Mutating a minibinder against a DNA repair methyltransferase

The binder covers a surface of helices and adjoining loops on methylated-DNA--protein-cysteine methyltransferase from an Acidimicrobiaceae bacterium, where nonpolar patches lie among charged side chains. The binder has 63 residues and meets this surface with a helix, loops and strands. All structures and binding effects here are model predictions, so experiments might show something different.

Target sequence: MTTSNYTMSMDTPIGRIVLESTGSELVGIQLPSPGLSSFSQSHELPLVLKSAAIQIEEYFARERKVFELPISLRGTSFQQEVWAGLIRIPYGVVVSYGELARDLGRPKTYRAVGQANARNPIPIVVPCHRVVASDGLGGYAGGLDMKLELLTLEGYHS

Starting binder: MRDYLDFPRRMFARSPARPEFEQEGNIVIVTMPLMREPDRKVMLIYEMLGDDDPRIVGIRWER

Predicted complex (target, then binder):
């Protein structure tokens, strides 16, 4: 089945990001990375991408703490459970992989929880940056500097 | 009216947060407390396209 994703890029304090949509839902955010292709979009961007860009600008301006956007999270049932759990972590709160696993009723699965967290297709909006290892920040798809920058924005200690 | 709650109930069956489920047509709302802030709740709004094909279409928060 052929699908055409709409994309737009935007500059943020953590670098240039790319937003992806199927037309009605936000389906992805690509964090800055070497070799990231900017596919500036067609002349008609879906409303969801315009709304997402506005909300992300507000988030970085510390004017928004929650996102209200149509999103589509596709993945295994376990991945969806973990990602729904991420959404339940409030702005400015940091939890460990073990704590998230316990909150899901799966206390022995913290390693698999971490793997699902790393595969989050919509970072920032689905707050995978709010989950850390017990001995440090853990990993982050855009690198630990970006993770710390997001956490510092939200009021985590600098 | 079709009952779309079986799959969401199974998905959250292990959760100690004790989610509340509500259905209107093929829309299922799952209401759960925030972590560390149990007096605040989030609503995950699902559109059910089939019995086990949920899709989040909205997220709303209570104060």
């Amino acid at each position: 089945m052929t699908t055409s994703n709409y994309t737009m890029s935007m500059d943020t304090p953590i670098g240039r990001i790319v937003l992806e949509s199927t037309g009605s839902e936000l389906v992805g955010i690509q964090l800055p990375s070497p070799g990231l292709s900017s596919f500036s979009q067609s002349h008609e961007l879906p409303l969801v991408l315009k709304s997402a860009a506005i909300q992300i600008e507000e988030y970085f301006a510390r004017e928004r703490k929650v996102f209200e956007l149509p999103i589509s999270l596709r993945g295994t049932s376990f991945q969806q459970e973990v990602w729904a759990g991420l959404i339940r972590i409030p702005y400015g709160v940091v939890v460990s992989y073990g704590e998230l696993a316990r909150d899901l009723g799966r206390p022995k699965t913290y390693r698999a929880v971490g793997q699902a967290n790393a595969r989050n297709p919509i970072p920032i909006v689905v707050p995978c940056h709010r989950v850390v290892a017990s001995d440090g920040l853990g990993g982050y798809a855009g690198g630990l500097d970006m993770k710390l920058e997001l956490l510092t924005l939200e009021g985590y200690h600098s | 009216m079709r009952d779309y709650l079986d799959f969401p109930r199974r998905m959250f069956a292990r959760s100690p947060a004790r989610p509340e489920f509500e259905q209107e047509g093929n829309i299922v709302i799952v209401t759960m407390p925030l972590m560390r802030e149990p007096d605040r709740k989030v609503m995950l709004i699902y559109e059910m396209l089939g019995d086990d094909d949920p899709r989040i279409v909205g997220i709303r928060w209570e104060r």

Each trial mutates the parent, meaning the best design so far. Mutations are always in the binder, and target residues are identified as such.

1. Problem: How does mutating proline 16 to lysine and arginine 55 to valine change affinity? Solution: It probably raises it, and this variant becomes the parent. Unlike proline, Lys16 has a backbone NH, and this loop position gains a backbone hydrogen bond with target Asp103. On strand 4, Val55 gives up a salt bridge to target Glu25 but rests against target Ser72 and Arg74, ending a like-charge encounter with the latter. Either mutation could account for the gain.

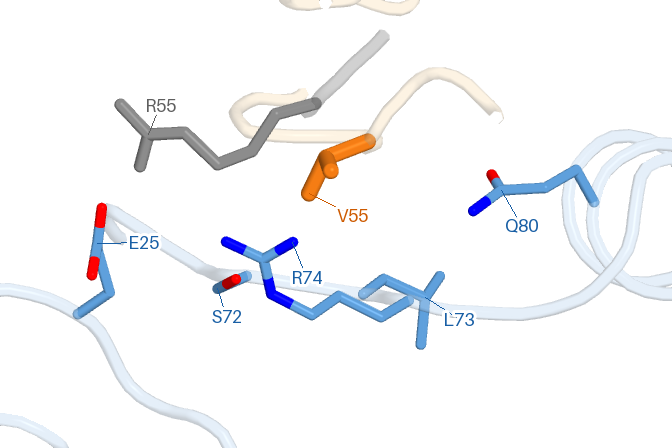
Arginine 55 to valine, with the old side chain gray, the new one orange, and target residues including Glu25, Ser72 and Arg74 blue. The close-ups each come from a single predicted structure, whose polar contacts are dashed; the text goes by what most predictions agree on, which may be fewer bonds.

2. Problem: Is mutating serine 15 to aspartate and tryptophan 61 to phenylalanine likely to strengthen binding? Solution: No, it probably weakens it. Loop residue Ser15 only grazes the target, whereas Asp15 brings negative charge near target Glu81 and Asp103, a plausible source of repulsion. On strand 4, Phe61 keeps tryptophan's contacts with target Val66 and Glu68.

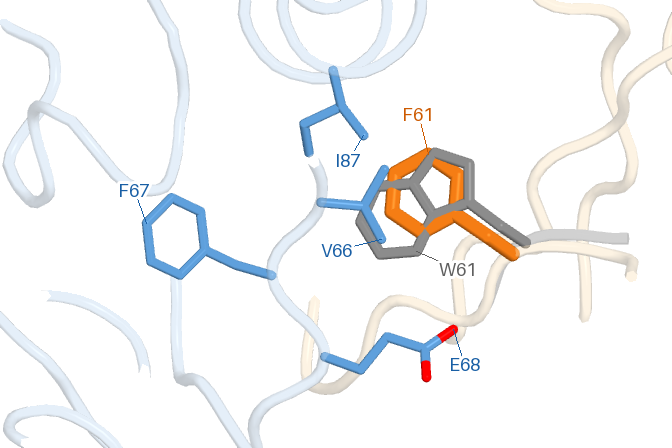
Tryptophan 61 to phenylalanine, beside target Val66, Phe67 and Glu68.

3. Problem: Could valine 57 to methionine, with tryptophan 61 to phenylalanine, boost binding? Solution: No, predicted binding stays level. Binder residue 57 bonds to target Ile71 through its backbone, which methionine preserves. Phe61 behaves as before, suggesting that aspartate is the liability in trial 2.

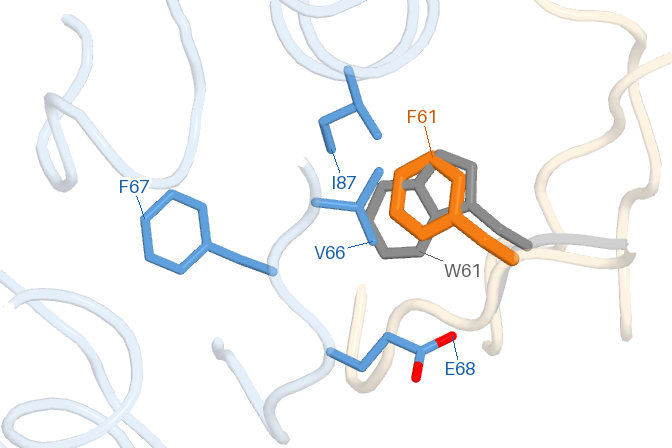
Tryptophan 61 to phenylalanine, with target Val66, Glu68 and Ile87.

4. Problem: What happens to binding when the binder carries serine 15 to alanine and aspartate 53 to serine? Solution: It probably deteriorates. Ala15 remains peripheral, while Ser53 loses aspartate's faint contact with target Gly75 to Ser77. Binder Ile56 also loses its backbone bond to target Leu73 and its packing on target Leu73 and Gln80, so strand 4 may sit less snugly.

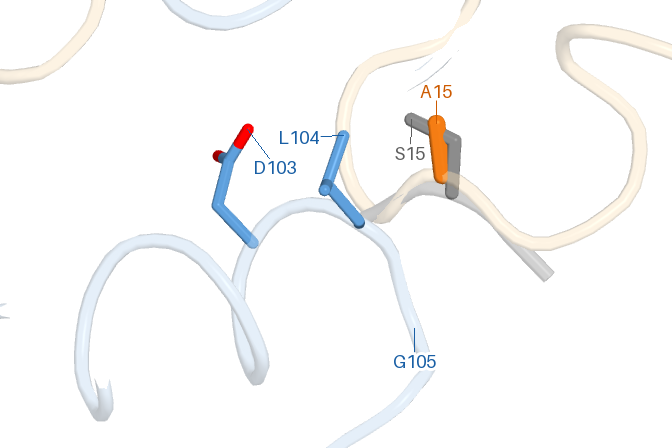
Serine 15 to alanine, near target Asp103, Leu104 and Gly105.

5. Problem: True or false: compared with the parent, serine 15 to arginine plus arginine 36 to tryptophan changes binding very little. Solution: False; predicted binding deteriorates sharply. Loop residue Arg36 forms a salt bridge with target Glu99 and a hydrogen bond to the backbone of target Val94; uncharged tryptophan keeps neither. Arg15 pairs with target Asp103 but approaches the positive target Arg88, and binder Lys16 loses its hold on that aspartate. Both mutations may contribute.

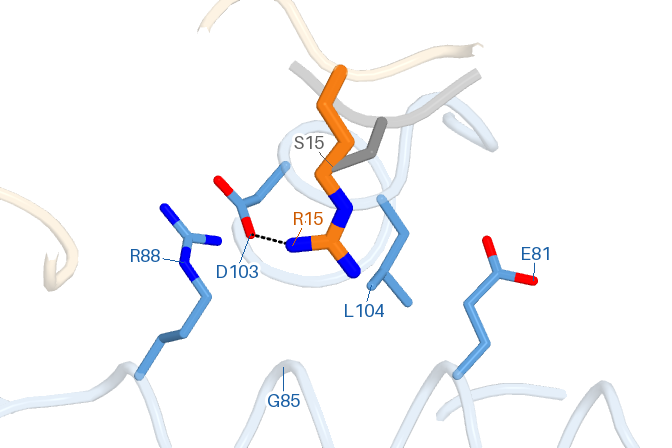
Serine 15 to arginine, among target Arg88, Asp103 and Leu104.

6. Problem: How does mutating arginine 14 to tyrosine and valine 57 to serine change affinity? Solution: It probably leaves it unchanged. Tyr14 still lies against target Gly105 and Arg106, without arginine's like charge, and Ser57 retains the backbone bond to target Ile71. Removing the apparent repulsion brings no net benefit in this pairing.

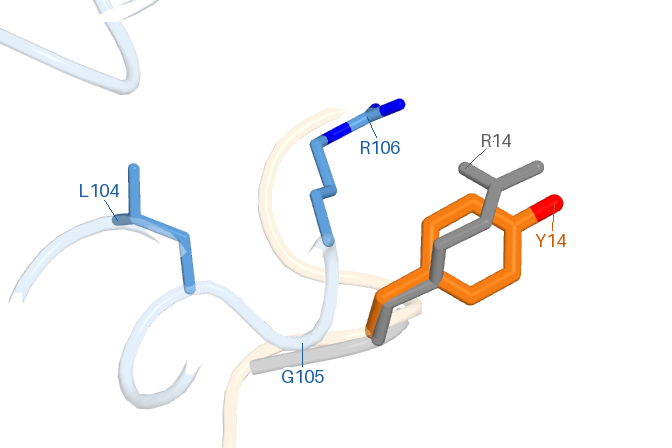
Arginine 14 to tyrosine, beside target Gly105 and Arg106.

7. Problem: Is mutating valine 42 to phenylalanine and isoleucine 59 to aspartate likely to strengthen binding? Solution: No, it probably weakens it greatly. The variant cannot be placed reliably on the target, so its contacts are unknown. In the parent, Ile59 nestles against target Ile71 and Ile87, where burying a charge should be costly. Phenylalanine might also crowd the spot where Val42 skims target Ile87 and Arg88.

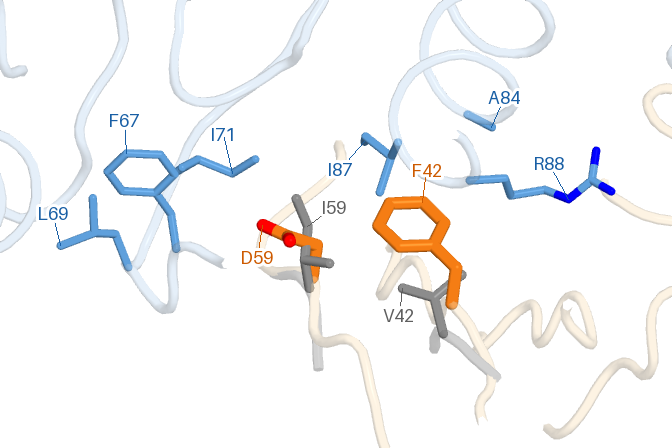
Isoleucine 59 to aspartate and valine 42 to phenylalanine, overlaid on the parent's pose near target Ile71, Ile87 and Arg88.

8. Problem: Could leucine 44 to isoleucine, with tyrosine 46 to phenylalanine, boost binding? Solution: Yes, predicted binding rises, and both mutations carry forward. These strand 3 positions keep their partners: Ile44 sits against target Ala84 and Ile87, and Phe46 brushes target Gln80 and Ala84. Binder Phe7, Met11 and Asp53 gain contacts with target Ser77. Altered branching or the missing hydroxyl may let the binder settle more closely.

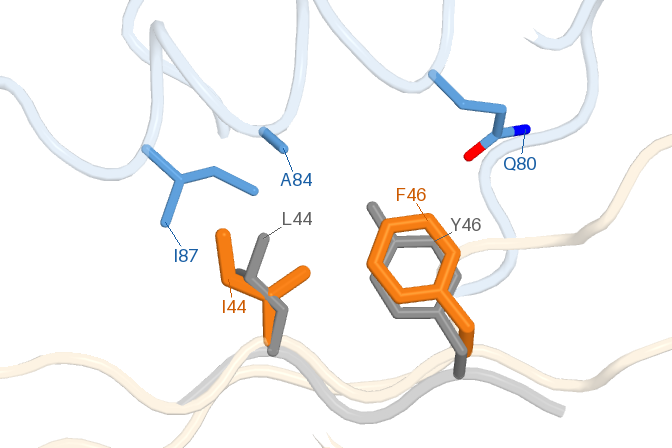
Leucine 44 to isoleucine and tyrosine 46 to phenylalanine, facing target Gln80, Ala84 and Ile87.

9. Problem: What happens to binding with lysine 16 to arginine and arginine 40 to valine? Solution: It probably stays level. Arg16 reproduces lysine's packing and backbone bond with target Asp103. Loop residue Val40 gives up only a glancing contact with target Pro90.

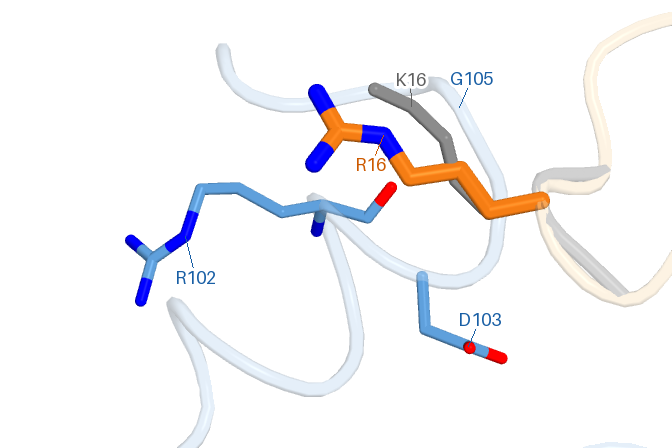
Lysine 16 to arginine, near target Arg102 and Asp103.

10. Problem: True or false: methionine 32 to lysine plus tryptophan 61 to asparagine changes binding very little. Solution: False; predicted binding deteriorates. On strand 2, Lys32 still touches target Arg88 but now sets a like charge beside it. The smaller Asn61 keeps target Val66 while losing target Phe67 and Glu68. Repulsion and reduced packing are both plausible causes.

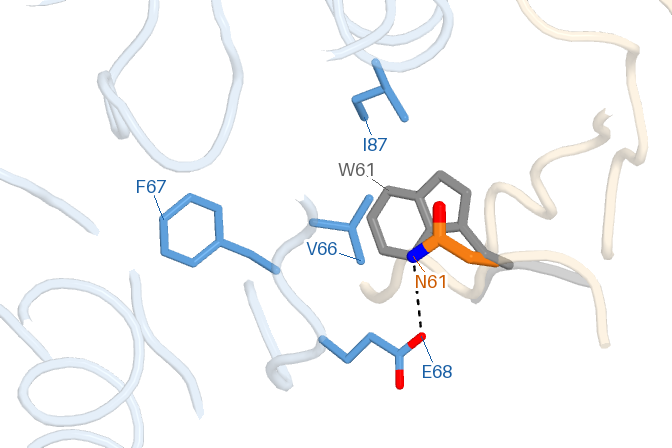
Tryptophan 61 to asparagine, beside target Val66, Phe67 and Glu68.

11. Problem: How does mutating arginine 14 to methionine and alanine 17 to methionine change affinity? Solution: It probably lowers it. Met14 keeps contact with target Gly105 and sheds the like charge near target Arg106, while Met17 reaches target Arg88. These loop contacts do not explain the decline, although elsewhere binder Met11 parts from target Ser77 and Gln80.

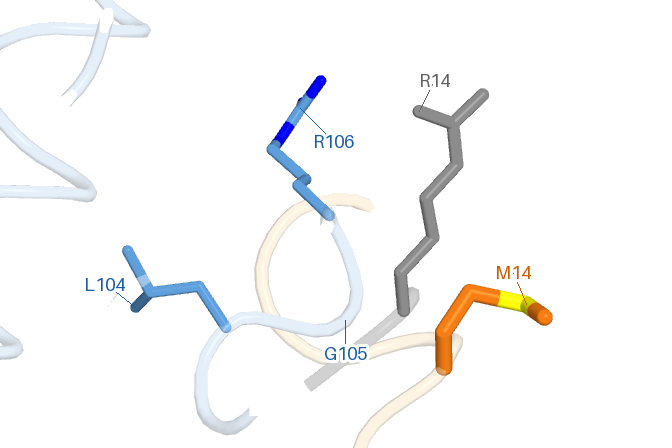
Arginine 14 to methionine, near target Gly105 and Arg106.

12. Problem: Is mutating leucine 34 to valine and aspartate 53 to glutamate likely to strengthen binding? Solution: Yes, it is predicted to, and this variant becomes the parent. Loop residue Val34 keeps target Pro90 but loses target Arg88, and Glu53 lets go of target Thr76 and Ser77. Meanwhile, binder Ile56 gains packing on target Trp83 and Ile87, and binder Met35 on target Ile89. The benefit may come indirectly from this nonpolar fit.

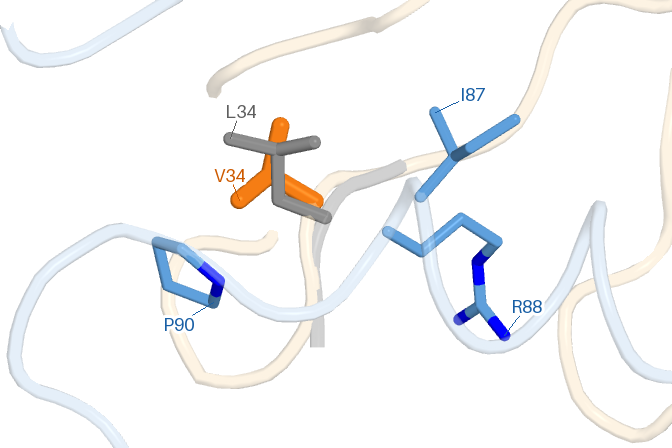
Leucine 34 to valine, beside target Arg88 and Pro90.

13. Problem: Could leucine 49 to glutamine, with tryptophan 61 to glutamine, boost binding? Solution: No, it is expected to reduce it. Local contacts change little, with Gln49 still skimming target Arg74 and Gln61 touching target Val66. However, binder Ile56 loses target Trp83, Ala84 and Ile87, suggesting that the polar replacements disturb how the strands sit.

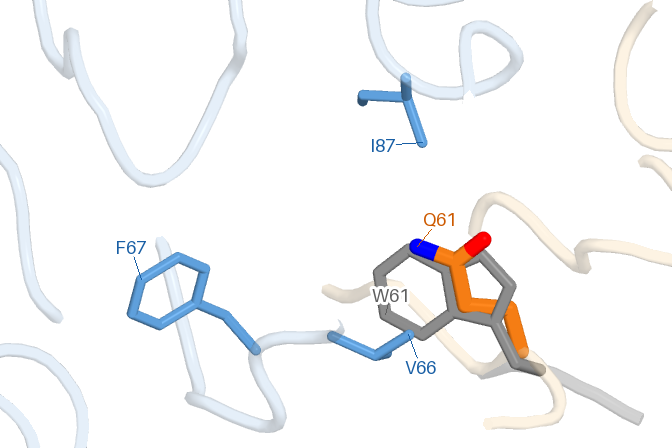
Tryptophan 61 to glutamine, with target Val66, Phe67 and Ile87.

14. Problem: What happens to binding with methionine 11 to threonine and serine 15 to valine? Solution: It probably deteriorates. In the binder's helix, residue 11 trades target Ser77 for target Glu81. Val15 makes only slight contact, but neighbouring Lys16 loses its packing and backbone bond with target Asp103. A branched side chain may reshape this loop, though the helix mutation could also matter.

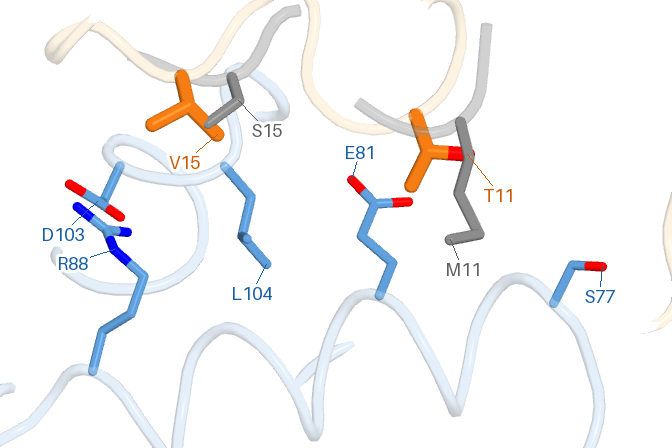
Methionine 11 to threonine and serine 15 to valine, near target Ser77, Glu81 and Asp103.

15. Problem: True or false: arginine 36 to glutamine plus valine 57 to isoleucine changes binding very little. Solution: True, as modelled. Ile57 keeps the backbone bond to target Ile71. Gln36 loses the salt bridge to target Glu99 and most contact with target Val93. That bridge appears dispensable here, so its loss alone is unlikely to explain trial 5.

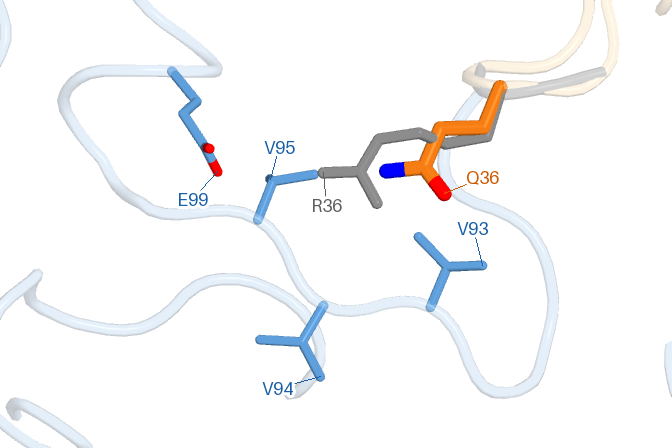
Arginine 36 to glutamine, beside target Val93, Val95 and Glu99.

16. Problem: How does mutating proline 33 to isoleucine and isoleucine 59 to leucine change affinity? Solution: It probably leaves it unchanged. The backbone of Ile33 still bonds to target Arg88. Leu59 loses target Ile71 but keeps target Ile87 and, unlike aspartate, preserves the nonpolar character that seems to suit this patch.

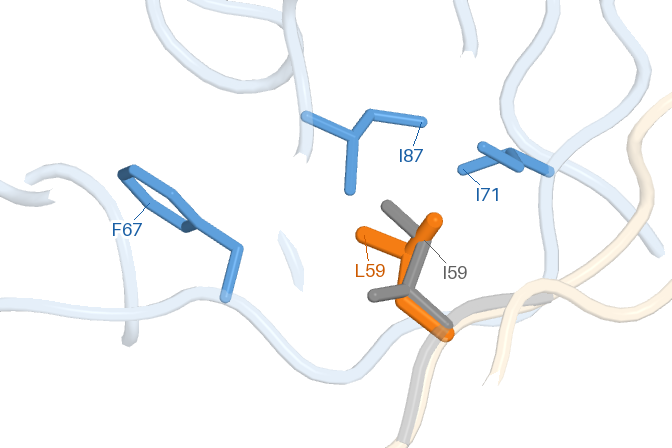
Isoleucine 59 to leucine, among target Phe67, Ile71 and Ile87.

17. Problem: Is mutating methionine 11 to serine and proline 54 to threonine likely to strengthen binding? Solution: No, it probably weakens it. Both original side chains rest on target Ser77, and neither replacement keeps that packing. Thr54 hydrogen-bonds to target Gln80, but binder Ile56 loses target Trp83, Ala84 and Ile87. The new polar bonds apparently fail to repay the lost packing.

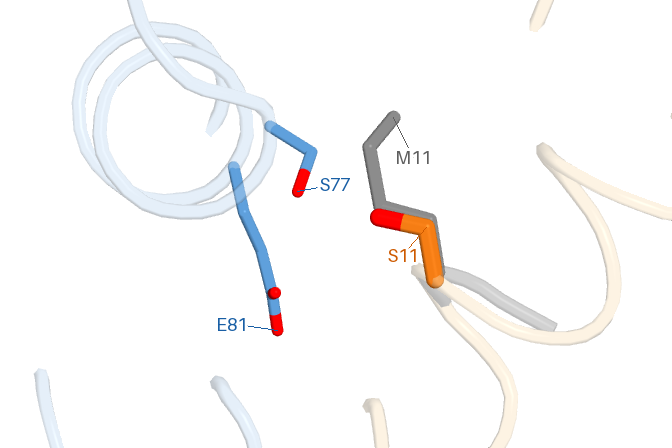
Methionine 11 to serine, near target Ser77 and Glu81.

18. Problem: Could phenylalanine 7 to tyrosine, with methionine 35 to isoleucine, boost binding? Solution: No, predicted binding stays level. Tyr7 adds a hydrogen bond to target Ser77 as binder Met11 loses contact there. Ile35 retains the backbone bond with target Arg88 and packing on target Arg88 and Ile89, but no longer reaches target Asp103. Small gains and losses may cancel.

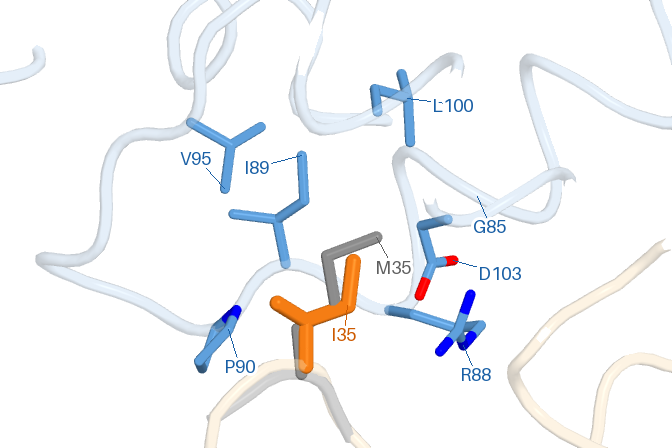
Methionine 35 to isoleucine, among target Arg88, Ile89 and Asp103.

The best design comes from trial 12 and is predicted to bind far better than the start. Its mutations give it Lys16, Val34, Ile44, Phe46, Glu53 and Val55, and its interface is modelled with confidence.

Final binder: MRDYLDFPRRMFARSKARPEFEQEGNIVIVTMPVMREPDRKVMIIFEMLGDDEPVIVGIRWER

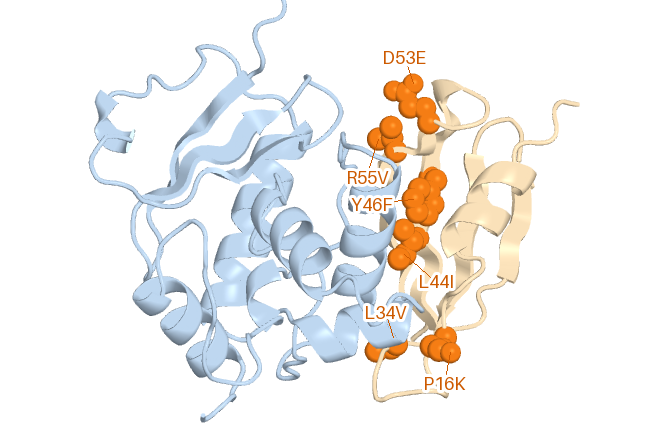
The final complex, with the target pale blue, the binder pale orange, and side chains that differ from the start as orange spheres.

The predictions favor a nonpolar core, with binder Ile44, Ile56 and Ile59 together covering target Ile71, Leu73, Trp83, Ala84 and Ile87. Around it, backbone hydrogen bonds join binder residues 16, 35, 56 and 57 to target Asp103, Arg88, Leu73 and Ile71, respectively. Such bonds leave some freedom in the side chain: lysine or arginine serves at 16, methionine or isoleucine at 35, and several kinds at 57. At the edges, the favored binder has valines at 34 and 55, an aromatic ring at 61, and Phe7, Met11 and Pro54 against target Ser77.

The predictions disfavor charge at binder position 59, positive charge at 32, polar amides at 61 and short polar residues at 11. They also favor keeping Ser15, since every variant replacing it fares worse. Because the mutations come in pairs, each preference is an inference, but together they favor preserving nonpolar packing and backbone pairing over adding polar side-chain contacts.